Engineer: How does a small protein grip a site where greasy and aromatic side chains lie among charged ones, mostly on β-strands? The target is a surface-adhesin E family protein from an unclassified Acidisoma, possibly just one domain.

Target sequence: MKPHAASILLPLLALGPACHAHAASARQGGWQGLDVTGPIARYVDDTNIVRSGEDVILWRLQDFRDRVTVGGKRIRSIRYQVEYDCNAQLRRGLYYEMYSGHMAGGKLVGLSYAMDNWREVASGAGMRIACGFHEDTKNSVSLAEQPQ

Starting minibinder: MKSASITEDDIAEIRLSNPDEIAKVIVYFKTDDKEYEAEATFDPDTEIWRANAAPIGLKPTSKVLIAVAAYDKDGDLIQGDSVLMTKAELMAMR

Predicted structure:
């Protein structure tokens, strides 16, 4: 492994697995990244959240590094609406839009209206944003991750 | 969707972006136990798309998903959106 080029190359040595980072949660357009380092980048729209009691509705986005085929359509991203029941810690997908380009770009090529069944959610960043802070995912890693 | 509301007679009233590009709108209604879709009619004076939701049988407290698919003159899908609200909330959006 090469040392850092800058005169101060020490920071690279702190790259232990505990540091999750980092640049992975960068905002892109109107989307806040949740996990953007793999073949599927995941985002939330934290600027357009609708709250009604313990129910929270927000939009999420999955962006595929490589084109995927869904229902015969070739897509690079899916924008979808999710409802969270914060009291019961459940979520369900409500509505899905499939796009030919990245980040809900290109053309809208498909829709699904099939509201999913409610499902239990282990803790995660989407639930934290929808329902506020839940302590069961606070270990971390992530001071680089910091504000969620 | 720029706006969505419902009348007390269960007519969904929807405004969409770029109405000049749209030739057809299908409106989808879903509750926990029923679903129904209808083709909307366009009022060019108000730029409102209207679709009759009466078959789904909404009560004021019923949460309903209202989703839209807009198509151009060639039949290509060009817009989509959805909201989930109670009928009472949708009536208040008028």
């Amino acid at each position: 492994m090469k040392p850092h080029a800058a005169s101060i190359l020490l920071p690279l040595l702190a790259l232990g697995p505990a540091c999750h980072a980092h640049a992975a949660s960068a905002r892109q357009g109107g989307w806040q990244g949740l996990d953007v380092t793999g073949p599927i980048a995941r985002y939330v729209d934290d600027t357009n959240i609708v709250r009604s009691g313990e129910d929270v509705i927000l939009w999420r986005l999955q962006d595929f590094r490589d084109r995927v085929t869904v229902g015969g359509k070739r897509i690079r991203s899916i924008r979808y609406q999710v409802e969270y029941d914060c009291n019961a810690q459940l979520r369900r997908g409500l509505y899905y839009e499939m796009y030919s380009g990245h980040m809900a770009g290109g053309k809208l090529v498909g829709l699904s209206y099939a509201m999913d069944n409610w499902r239990e959610v282990a803790s995660g960043a989407g639930m934290r944003i929808a329902c506020g802070f839940h302590e069961d995912t606070k270990n971390s890693v992530s001071l680089a991750e910091q504000p969620q | 969707m720029k706006s969505a509301s419902i009348t007390e007679d269960d007519i969904a009233e929807i405004r969409l972006s770029n109405p000049d590009e749209i030739a057809k709108v299908i409106v989808y209604f879903k509750t926990d136990d029923k679903e129904y879709e209808a083709e909307a009619t366009f009022d060019p004076d108000t730029e409102i798309w209207r679709a009759n939701a009466a078959p789904i049988g909404l009560k004021p407290t019923s949460k309903v998903l209202i989703a839209v698919a807009a198509y151009d003159k060639d039949g290509d899908l060009i817009q989509g959106d959805s909201v989930l609200m109670t009928k009472a909330e949708l009536m208040a959006m008028r």

Analyst: It has to cover the nonpolar patches while accommodating the charges around them. All the structures and outcomes here come from computation, and none from laboratory measurement.

Engineer: Each variant is compared with the working design, the best so far. What do the binder mutations L77F and L84V do?

Analyst: Loop residue L77 rests on target L108, G110 and L111, and strand residue L84 on target I57 and L94. The variant ranks far lower, with no reliable binding pose. Phenylalanine may crowd one patch or valine underfill the other.

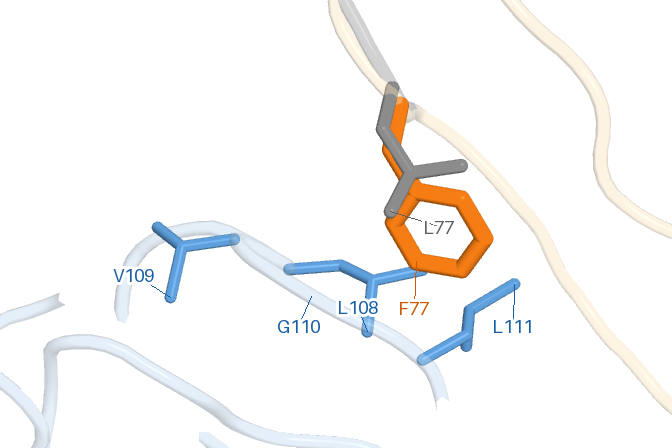
L77F, overlaid on the earlier pose, near target L108, G110 and L111, with the old side chain gray, the new one orange and target residues blue. Only one of the repeated predictions is pictured each time, with dashes for its possible hydrogen bonds; the text goes by what most predictions agree on, which may be fewer bonds.

Engineer: What about L65H?

Analyst: Binder L65 reaches from a strand to target L94 and M115. The modelled interface deteriorates, and the binder's placement becomes uncertain. A polar ring is probably a poor partner for those two greasy side chains.

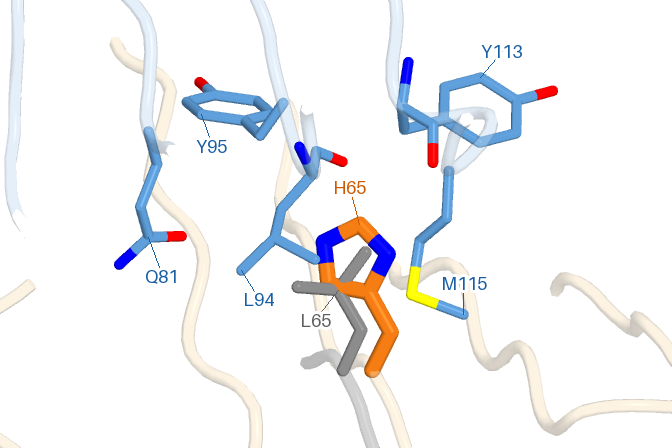
L65H beside target L94, Y95 and M115.

Engineer: And K63E with Q79F?

Analyst: The binder's loop lysine forms salt bridges with target D55 and E83, while Q79 grazes target L108. This ranks much lower, without a dependable pose. Putting an acid beside two acids is the likely problem, though the phenylalanine could contribute.

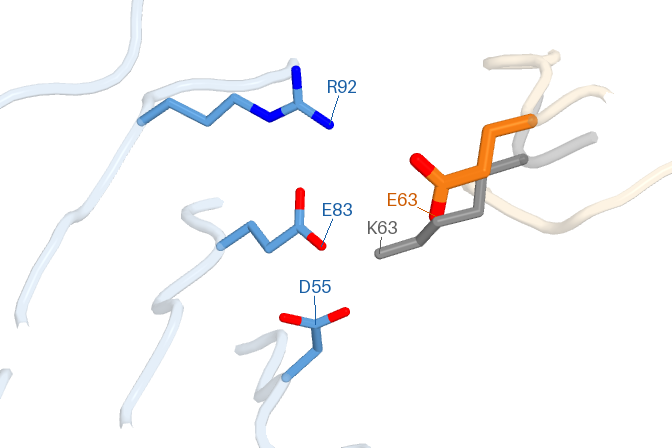
K63E with target D55, E83 and R92.

Engineer: How do Y28R and G80A fare?

Analyst: Both are on binder strands. Y28 lies against target Y113, and G80 brushes target Y95, E97, L108 and L111. The modelled interface deteriorates sharply, and no clear docking emerges. Losing aromatic packing or adding a methyl in tight quarters could explain it.

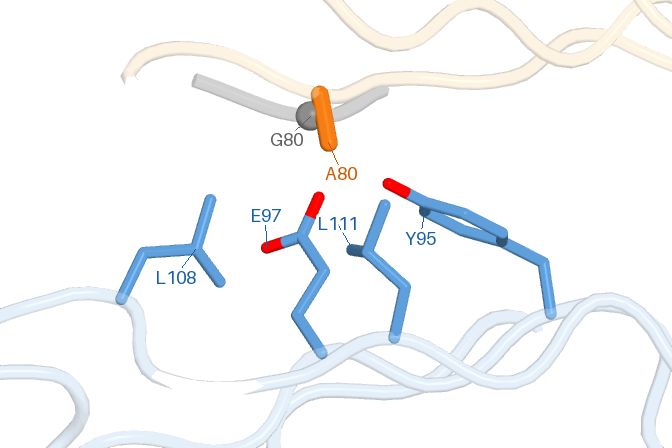
G80A among target Y95, E97, L108 and L111.

Engineer: Suppose the binder gets A67F and Q79G.

Analyst: A67 sits on a strand against target Y95, and Q79 only skims target L108. The pair ranks far lower, leaving the pose unresolved. A ring may not fit where a methyl does, and glycine may loosen the strand.

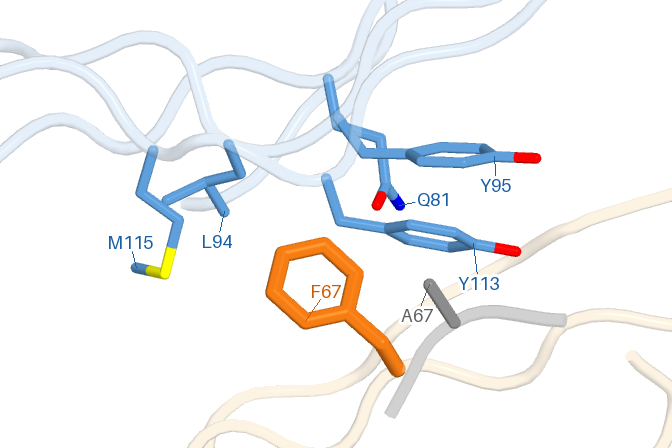
A67F near target Q81, L94 and Y95.

Engineer: What happens with D32Q and D81E?

Analyst: Binder D32, in a loop, pairs with target R92. Binder D81 makes a backbone hydrogen bond to target Y95 and lies near the like charge of target E97. The variant ranks lower and has no trustworthy pose. Glutamine gives up the salt bridge, and the longer acid may approach E97 more closely.

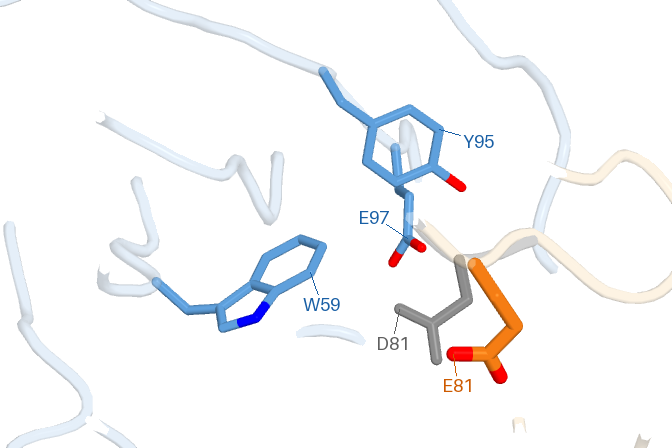
D81E, overlaid on the earlier pose, with target W59, Y95 and E97.

Engineer: And E89Q?

Analyst: E89, on the binder's helix, makes only glancing contact with target S52. The ranking is essentially unchanged, and the mutation is not kept. Glutamine does hydrogen-bond to S52, but a peripheral bond probably gains little over bonding to water.

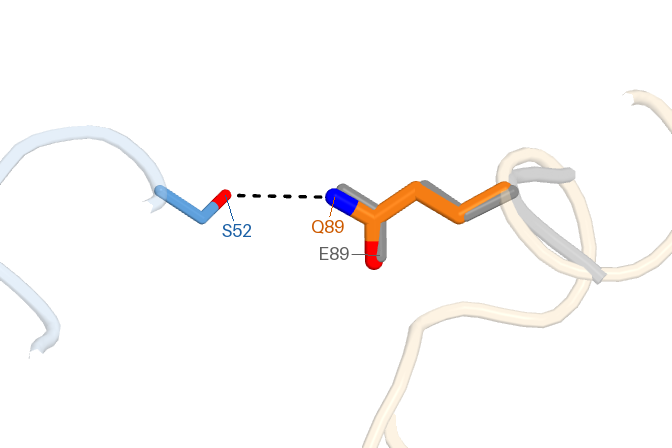
E89Q next to target S52.

Engineer: What do Y28E and G80I do?

Analyst: They replace the binder's ring on target Y113 and its glycine near target Y95 and L111. The result ranks far lower, with no settled pose. Two different pairs of mutations here now point to a need for the ring, the glycine or both.

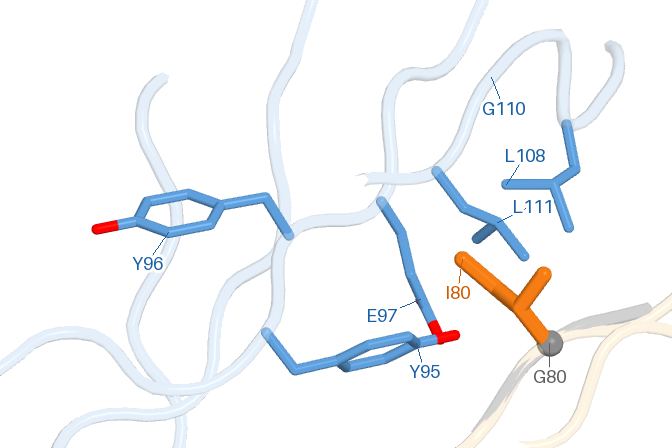
G80I, overlaid on the earlier pose, near target Y95, E97, L108 and L111.

Engineer: How about A67K with L77E?

Analyst: Binder A67 contacts target Y95, and L77 covers the target's L108 to L111 stretch. The modelled interface deteriorates severely, and its geometry is uncertain. Both mutations put charges against largely nonpolar surfaces, which probably cannot repay the cost of shedding water.

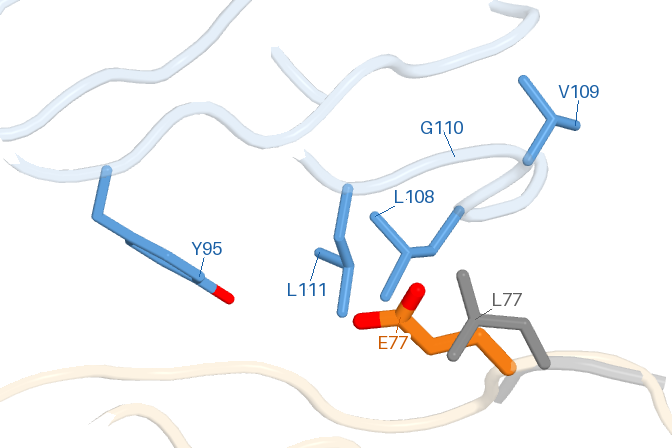
L77E, overlaid on the earlier pose, beside target L108, V109, G110 and L111.

Engineer: And tryptophans at both positions, G80W and D81W?

Analyst: Binder G80 lightly touches the target around Y95, and D81 bonds to that residue through the backbone. This ranks much lower, lacking a credible pose. Two large rings may keep the binder's strand from lying close to the target's.

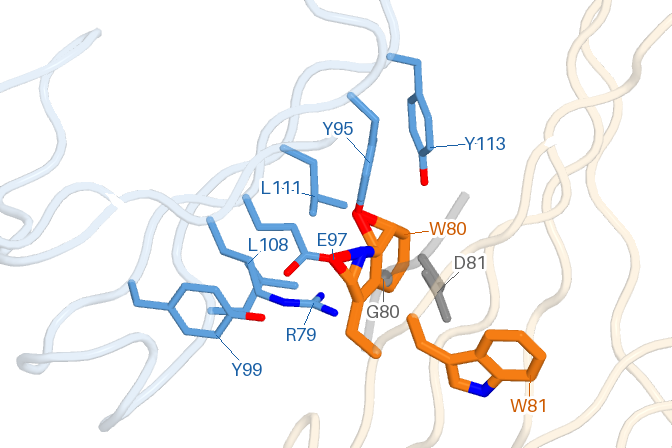
G80W and D81W near target Y95, E97, L111 and Y113.

Engineer: What comes of K30E, A67I and V68Y?

Analyst: On the binder's strands, K30 leans on target M115, A67 meets target Y95, and V68 grazes target Y95 and L111. The ranking drops a long way, and no pose is well supported. Added bulk near Y95 is one suspect and the charge reversal another.

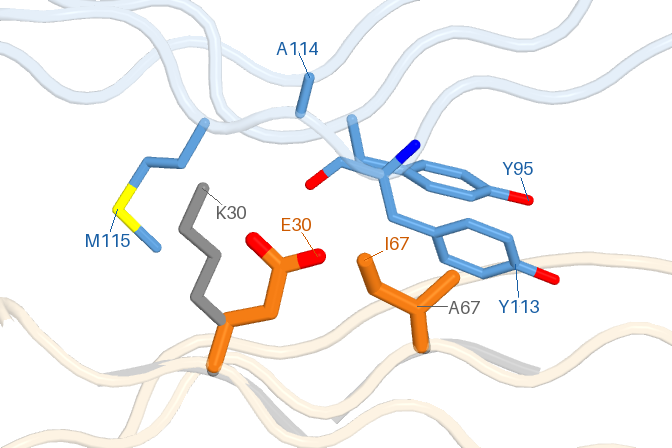
K30E and A67I, overlaid on the earlier pose, with target Y95, Y113, A114 and M115.

Engineer: What about K30R, E35R and L84F?

Analyst: Binder K30 touches target M115, strand residue E35 has no consistent contact, and L84 lies on target I57 and L94. The modelled interface improves, and this becomes the working design. R30 spreads across target Y113, A114 and M115, while R35 packs against Y113 and hydrogen-bonds to it. F84 keeps leucine's partners and adds target E83 and M115. Binder D81 also gains a backbone hydrogen bond to target E97. Broader coverage probably helps, though no single mutation can take the credit.

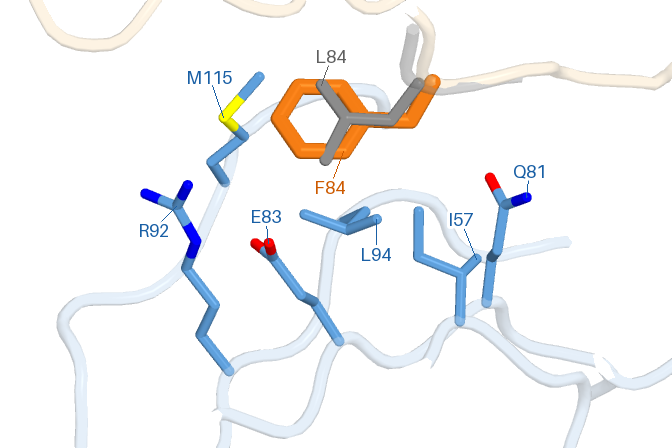
L84F amid target I57, E83, L94 and M115.

Engineer: From there, what do R30M, G80E and F84M do?

Analyst: Binder R30 covers target Y113 to M115, G80 lies near target E97, and F84 spans the patch around target L94. The variant ranks far lower, with no firm pose. The methionines may lose the broad packing, or the new acid may crowd and repel E97.

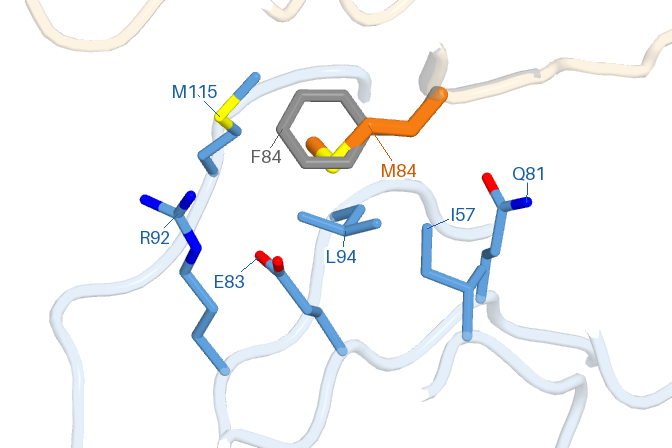
F84M, overlaid on the earlier pose, near target I57, E83, L94 and M115.

Engineer: And R35F alone?

Analyst: Binder R35 both stacks against and hydrogen-bonds to target Y113. The modelled interface deteriorates sharply. Phenylalanine still packs on Y113 but cannot make the bond, suggesting that packing alone does not replace arginine's polarity or charge in this design.

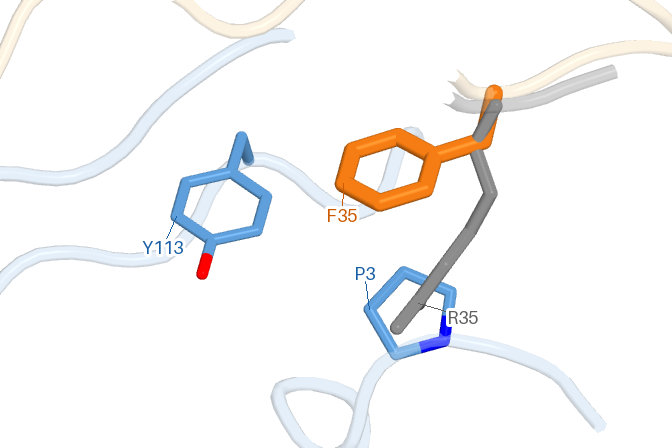
R35F with target P3 and Y113.

Engineer: What does D76N do?

Analyst: D76 is in a binder loop, with no lasting target contact. The variant ranks higher and becomes the working design. Asparagine makes no steady contact either, so the contacts don't explain the gain. Removing a negative charge might act indirectly.

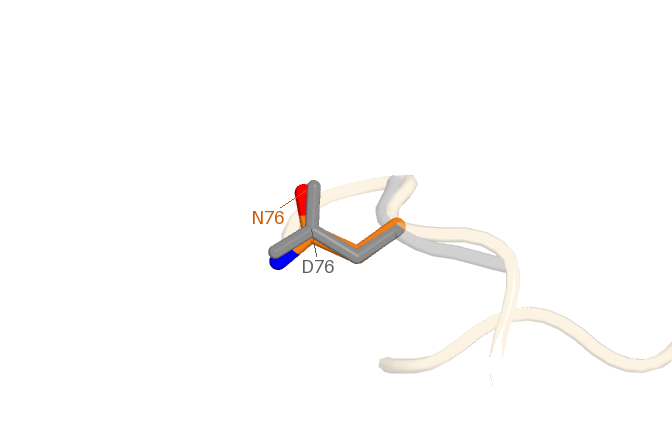
D76N, with no target residue close enough to be drawn.

Engineer: And K59D with S82A?

Analyst: Binder K59, in a loop, has no regular partner. Strand residue S82 hydrogen-bonds to target Q81 and rests on target Y95. The modelled interface improves, and both mutations are kept. A82 retains the Y95 packing without the bond, and D59 still has no regular partner. The hydroxyl seems dispensable, but either mutation could supply the gain.

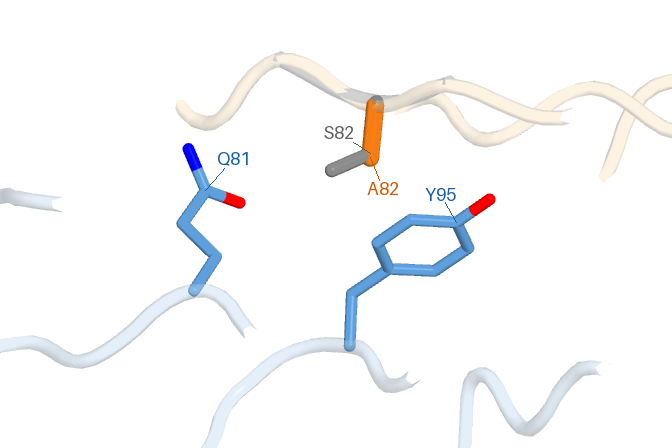
S82A, with the old binder overlaid on the new pose, beside target Q81 and Y95.

Engineer: Which design comes out best overall?

Analyst: The one carrying K30R, E35R, K59D, D76N, S82A and L84F. It ranks far higher than the start, and its interface is predicted with confidence.

Final sequence: MKSASITEDDIAEIRLSNPDEIAKVIVYFRTDDKRYEAEATFDPDTEIWRANAAPIGLDPTSKVLIAVAAYDKDGNLIQGDAVFMTKAELMAMR

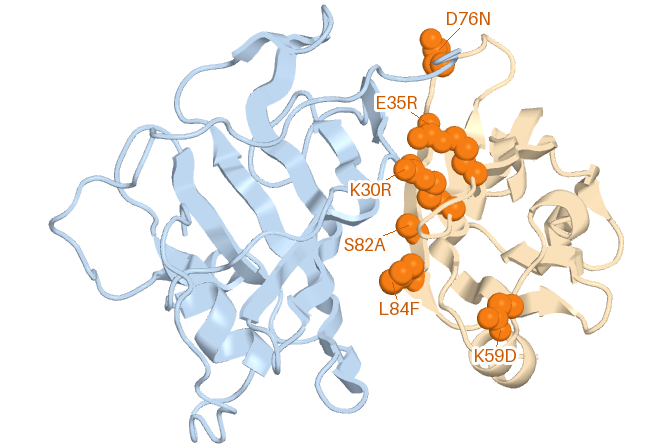
The whole final complex, with the target pale blue, the binder pale orange and side chains that differ from the start as orange spheres.

Engineer: So what does this target want from a binder?

Analyst: The predictions favor a nonpolar center: binder L65 and F84 over target L94 and M115, and binder L77 on target L108 to L111. Near target Y95 they favor small residues, binder A67, G80 and A82, probably letting binder D81 make its backbone bonds to target Y95 and E97.

Around target Y113 they favor aromatic packing from binder Y28 and hydrogen bonding from binder R30 and E37. Binder R35 has no steady contact in the final model, so its role is less certain. Complementary charges complete the site, with binder D32 on target R92 and binder K63 on target D55.

They disfavor histidine at binder position 65 and phenylalanine at 35. More tentatively, since these mutations come in combination, avoid bulk at binder positions 67 and 80, charges on the greasy patches, and acids facing the target's acids.